Substitutions in a minibinder against a Streptomyces acyl carrier protein

The target was an acyl carrier protein from Streptomyces, with the sequence: MHLEDLTAVLRECAGESESAGLTTAALDVSFADLGYDSVAVLETTARIERDHGVVLDEEAVSEAETLGQYLALVNEALADGTRAA

Its site, a mostly helical surface with adjoining loops, was modelled with a 93-residue starting minibinder: SNREGRALFLVFVDAAKKGTMTFDVFARKARENGVDLSDKQHRKIFDMLAPSKSFNKTLDQIVAEGNLSDEEIAERFDDFIEALMKLIRKLRQ

Predicted starting complex, target first:
Amino acid sequence: MHLEDLTAVLRECAGESESAGLTTAALDVSFADLGYDSVAVLETTARIERDHGVVLDEEAVSEAETLGQYLALVNEALADGTRAA
Amino acid sequence: SNREGRALFLVFVDAAKKGTMTFDVFARKARENGVDLSDKQHRKIFDMLAPSKSFNKTLDQIVAEGNLSDEEIAERFDDFIEALMKLIRKLRQ
Repeated sequence: MHLEDLTAVLRECAGESESAGLTTAALDVSFADLGYDSVAVLETTARIERDHGVVLDEEAVSEAETLGQYLALVNEALADGTRAA
Repeated sequence: SNREGRALFLVFVDAAKKGTMTFDVFARKARENGVDLSDKQHRKIFDMLAPSKSFNKTLDQIVAEGNLSDEEIAERFDDFIEALMKLIRKLRQ
């Protein structure tokens, strides 16, 4: 999963950001900087878990402040699922 | 099953349709629909969801469509309902 994939899911789950942040998002940008609250992250996590058949660690998700930190959790979970497959 | 997550979500949907989003209405309606949480746990869920821009956008979309049954709403938003059920389980720990 790449940054553009994550921003697409965020837009679908939480709507278009009213700030310019999503059009220039980077790995070190935080969810809060883009105007996304914890409910947006909760909803995005549920979508990713369902779409990819993975389970993200809830404590790790709560600690992820930036898009890059969150992507690392997703890609670790996808890598684990690939090995299980 | 996700029955309690579904019940909480539909209580919010009904409150959005009626324009009556208050904690007292939320907690009473949730309990009437078989949600077994303490007042403190209901408060935590309400304080997270009721002011959320993301969540209110979802509620507004449901209200705007106007013709969805509770089953259609629950099916369309089953990912979010599952997330609510995970939150409920965490609060009960």

On the target, the nonpolar Val39, Ala40, Leu42 and Ala46 lay among acidic residues (Glu18, Asp37, Glu43, Glu49 and Glu58) and the basic Arg47 and Arg50. The binder faced them with helices 3, 4 and 6 and the loop residue Ser52. All structures were predicted, and all outcomes were computed from them rather than measured. Each variant was made from and compared with the running best, initially the starting design.

With Phe80 to Asn and Ala83 to Ser in binder helix 6, the predicted interface became weaker. Phe80 had rested against target Val39 and Glu43, and Ala83 against target Leu42, whereas the variant could not be placed reliably. Polar groups probably suited this patch poorly, although neither substitution was tested alone. Both were discarded.

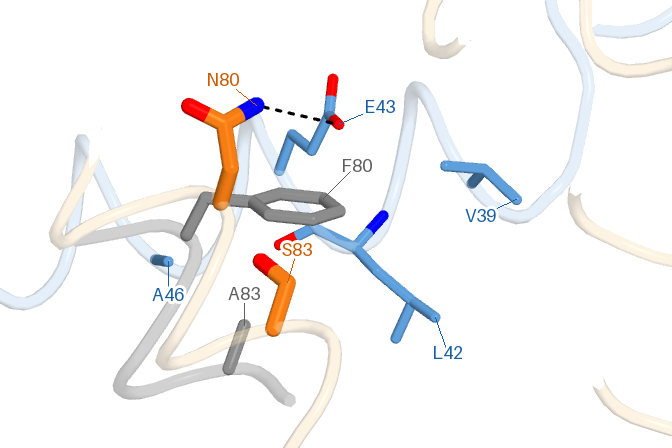
Phe80 to Asn and Ala83 to Ser, with old side chains gray, new ones orange, and target Val39, Leu42, Glu43 and Ala46 blue. Each close-up shows one of several predicted models, with close polar atoms joined by dashes; the text follows the consensus of the predictions, so the two can differ.

Under Lys53 to Leu and Lys57 to Arg in helix 4, the modelled interaction was strongly disfavoured. Lys53 had formed a salt bridge with target Glu18 and a backbone hydrogen bond to target Asp37, while Lys57 had only grazed target Ala14, Gly15 and Glu16. No dependable complex emerged to show which substitution mattered, and the pair was dropped.

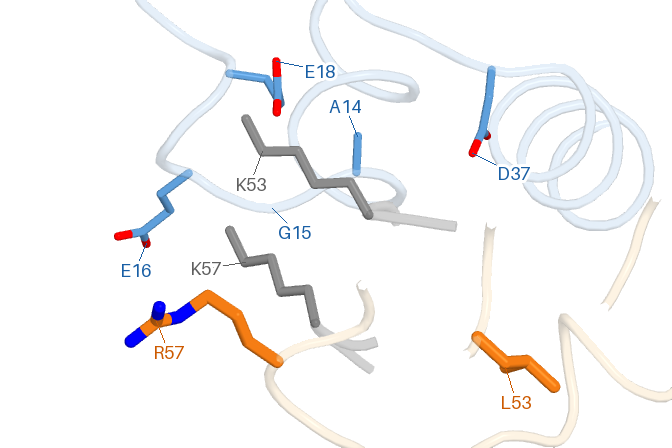
Lys53 to Leu and Lys57 to Arg, near target Ala14, Glu18 and Asp37.

When Lys57 to Arg was made alone, the binder was predicted to bind about equally well. The arginine lay against target Ala14 and hydrogen-bonded to its backbone without clear benefit, and was not retained. This suggested that the preceding loss came from Leu53 or from the combination.

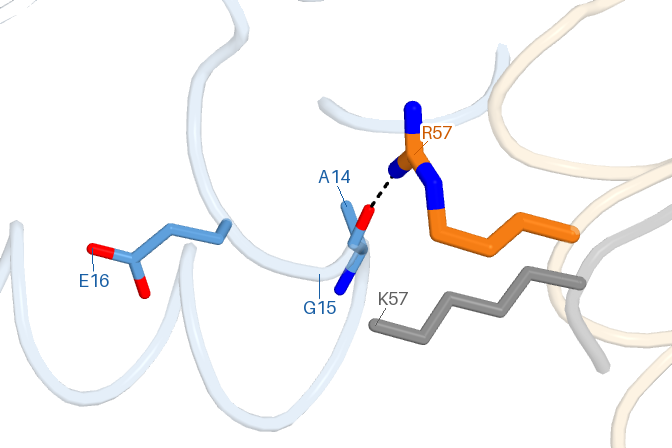
Lys57 to Arg, beside target Ala14, Gly15 and Glu16.

With Met48 to Phe in helix 3 and Ser52 to Lys in the following loop, the computed interface became much weaker. Both original residues had touched target Val39, and Ser52 had hydrogen-bonded to target Asp37. The variant had no convincing binding mode, perhaps because larger side chains crowded this spot, and it was set aside.

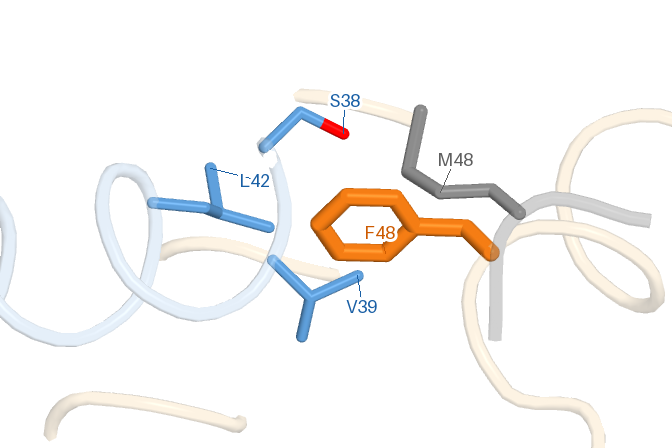
Met48 to Phe, overlaid on the earlier pose, with target Ser38, Val39 and Leu42.

Under Ser52 to Arg and Lys86 to Ile, the predicted interaction was disfavoured. The pair removed both the serine hydroxyl near target Asp37 and the helix 6 charge that had paired with target Glu49 and Glu58. Either loss could have mattered, but the variant's placement was uncertain. The starting design remained the running best.

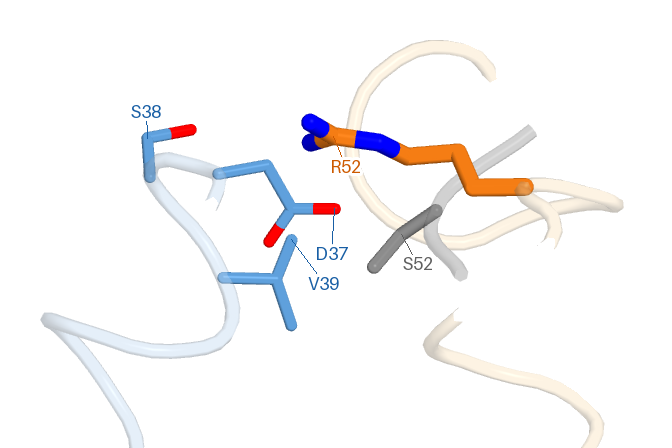
Ser52 to Arg, overlaid on the earlier pose, with target Asp37, Ser38 and Val39.

When Phe80 to Leu was made, the binder was expected to bind better. Leucine kept the contact with target Glu43 but gave up that with Val39, while binder Ser54 gained hydrogen bonds to target Asp37 and the Ala40 backbone. A smaller, still nonpolar side chain may have let the binder settle more closely. This variant became the running best.

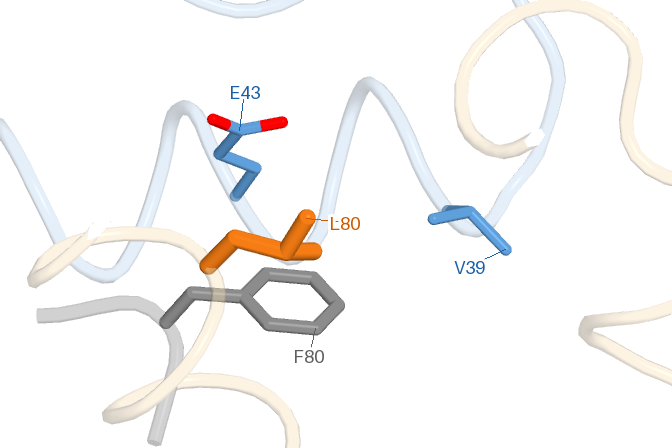
Phe80 to Leu, beside target Val39 and Glu43.

With Ser52 to Asp, the modelled interface became much weaker. Serine had engaged target Asp37 and Val39, but the aspartate variant could not be positioned with confidence. Repulsion from Asp37 was plausible, although the losses in variants carrying lysine or arginine here suggested a need for a small, neutral hydrogen-bonding residue. Serine stayed.

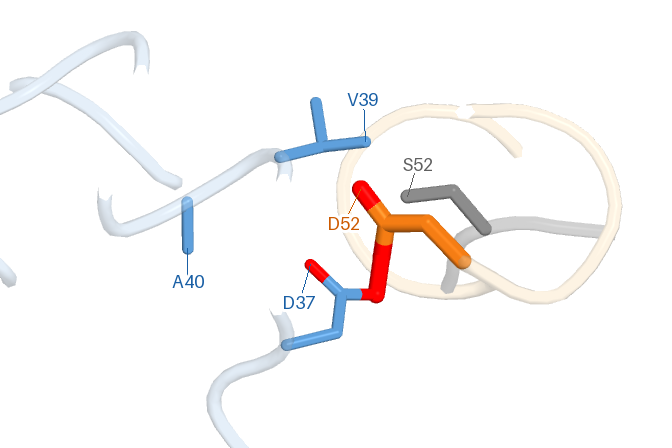
Ser52 to Asp, near target Asp37, Val39 and Ala40.

Under Lys53 to Tyr, the computed interaction was essentially unaffected. The backbone hydrogen bond to target Asp37 survived, though binder Ser54 stopped packing against target Ala40. Lys53 showed no steady salt bridge in this running best, so its charge appeared dispensable, leaving the earlier Leu53 result unexplained. Lysine was kept.

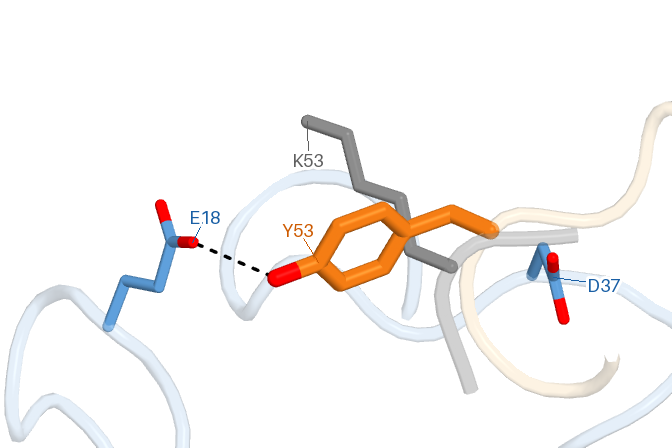
Lys53 to Tyr, with target Glu18 and Asp37.

When Glu82 to Val was made in helix 6, predicted binding improved. Glutamate had made no consistent contact, whereas valine met target Ala46, a methyl side chain suited to a nonpolar partner. This apparently outweighed the loss of salt bridges from binder Asp78 and Asp79 to target Arg50 and Arg47, respectively. Val82 was carried forward.

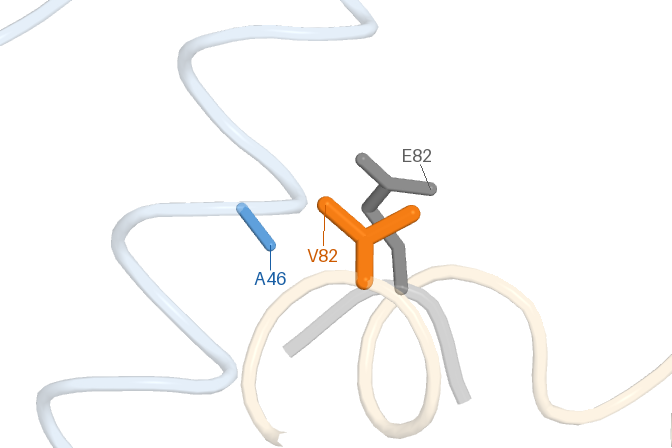
Glu82 to Val, beside target Ala46.

With Asp79 to Glu and Val82 to Ile, the predicted interface became much weaker. Binder residue 79 kept its salt bridge to target Arg50, but its packing shifted from target Ala46 and Arg47 to Arg47 and Arg50. Ile82 still met Ala46, and binder Asp78 regained its bridge to Arg50. These modest changes did not explain so large a loss, and neither longer side chain was kept.

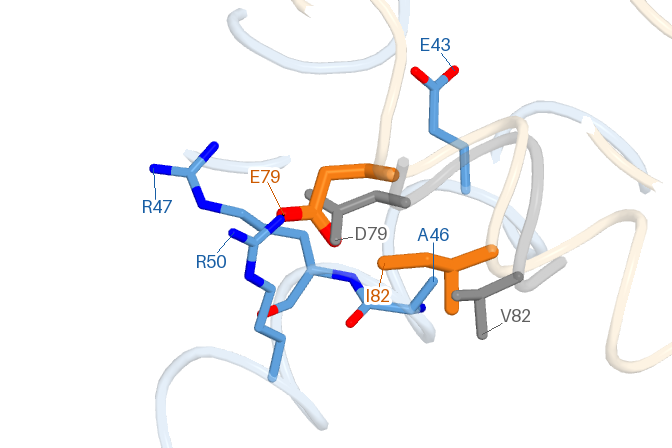
Asp79 to Glu and Val82 to Ile, with target Glu43, Ala46, Arg47 and Arg50.

Under Asp78 to Pro, the modelled interaction was favoured. Aspartate had no persistent contact in the running best, and proline only brushed target Arg50. Proline often suits the beginning of a helix, so it may have steadied helix 6. It joined the running best.

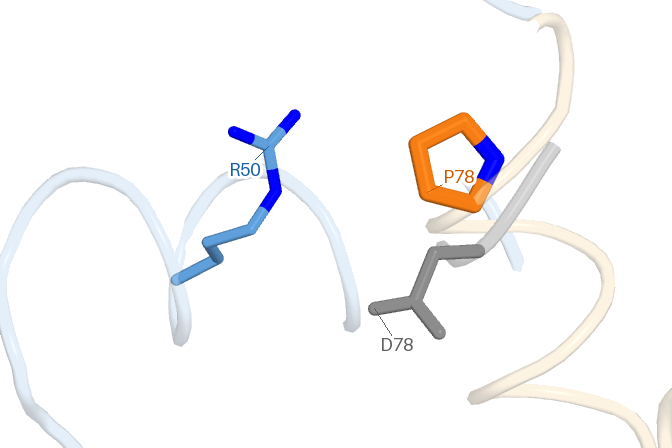
Asp78 to Pro, near target Arg50.

When Leu49 to Glu was made in helix 3, the binder was predicted to bind far worse. Leucine had covered target Val39, and no reliable complex was obtained with glutamate. A charge was probably costly against this nonpolar side chain, and the variant was rejected.

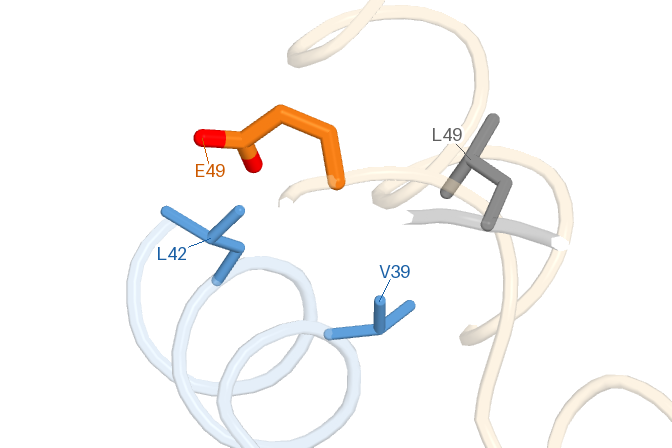
Leu49 to Glu, overlaid on the earlier pose, with target Val39 and Leu42.

With Leu49 to Phe and Lys57 to Arg, the computed interface became stronger. Phenylalanine preserved the nonpolar contact with target Val39, and arginine settled against target Ala14 and Gly15, which lysine had only skimmed. Binder Ser54 and Lys86 gained packing against target Ala14 and Glu58, respectively. However, Ser54 lost a backbone hydrogen bond to target Asp37, and binder Lys90 lost a salt bridge to target Glu59. Arg57 alone had been neutral in an earlier background, hinting at a role for Phe49 or the combination. Both were retained.

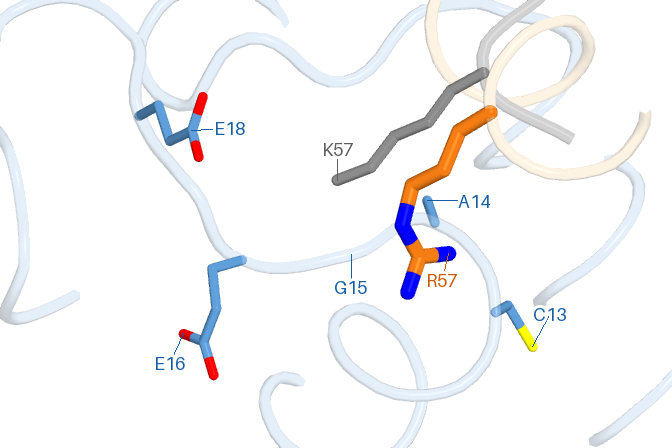
Lys57 to Arg, with target Ala14, Gly15 and neighbouring residues.

Under Phe77 to His in a loop and Leu87 to Val in helix 6, the predicted interaction was favoured. Residue 77 made no lasting contact in either form. Val87 lightly touched target Leu42, which leucine had not steadily reached, and binder Lys86 gained contact with target Ala46. These small shifts offered no clear explanation. Both substitutions were carried forward.

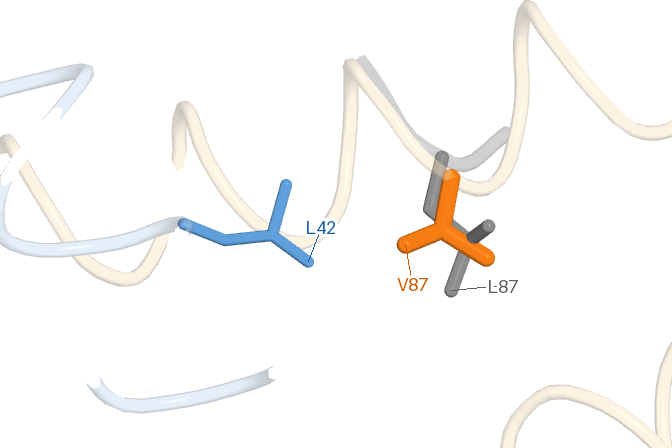
Leu87 to Val, near target Leu42.

When His42 to Phe was made in helix 3, the binder was expected to bind about equally well. Neither side chain consistently reached the target, which fitted the lack of effect. Histidine remained.

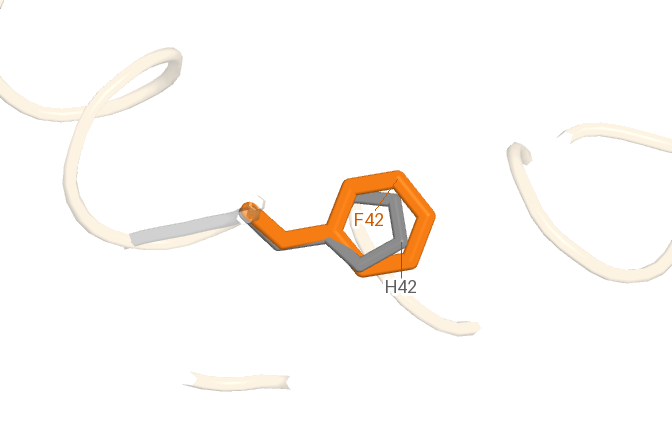
His42 to Phe, with no target residue close enough to be drawn.

With Ser54 to Tyr in helix 4 and Ala83 to Lys in helix 6, the modelled interface became much weaker. Ser54 had nestled against target Ala14 and Ala40, hydrogen-bonding to Asp37 and the Ala40 backbone, while Ala83 had met target Leu42. The variant had no trustworthy placement, possibly because one or both positions lacked room, and it was discarded.

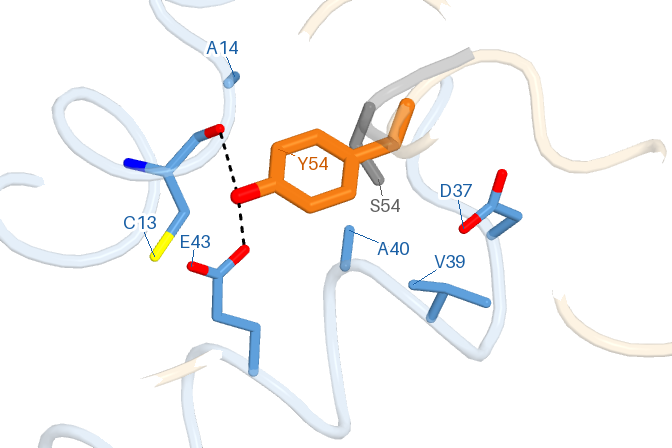
Ser54 to Tyr, among target residues including Ala14, Asp37 and Ala40.

The overall best design carried Leu49 to Phe, Lys57 to Arg, Phe77 to His, Asp78 to Pro, Phe80 to Leu, Glu82 to Val and Leu87 to Val. It was predicted to bind far better than the start, through a confidently modelled interface. Its sequence was: SNREGRALFLVFVDAAKKGTMTFDVFARKARENGVDLSDKQHRKIFDMFAPSKSFNRTLDQIVAEGNLSDEEIAERHPDLIVALMKVIRKLRQ

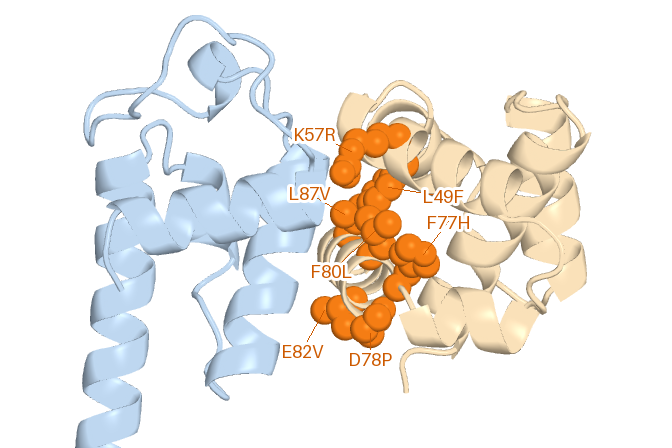
The final complex, with the target pale blue, the binder pale orange and side chains that differ from the start as orange spheres.

Overall, the predictions favoured nonpolar binder residues along the central target helix: Phe49 on Val39, Leu80 on Glu43, Val82 on Ala46 and the small Ala83 on Leu42. Around these, the preferred design held target Asp37 with small hydroxyl side chains at binder positions 52 and 54 and the backbone of 53. It also matched charges, pairing binder Asp79 with target Arg50 and binder Lys86 with target Glu49 and Glu58. At the edges, binder Arg57 lay on target Ala14 and Gly15, and proline was preferred at 78. The predictions argued against acidic residues at binder positions 49 and 52. On the evidence of paired substitutions only, they also disfavoured bulk at 52, 54 and 83, polar residues at 80 and 83, leucine at 53, longer side chains at 79 and 82, and removal of the charge at 86.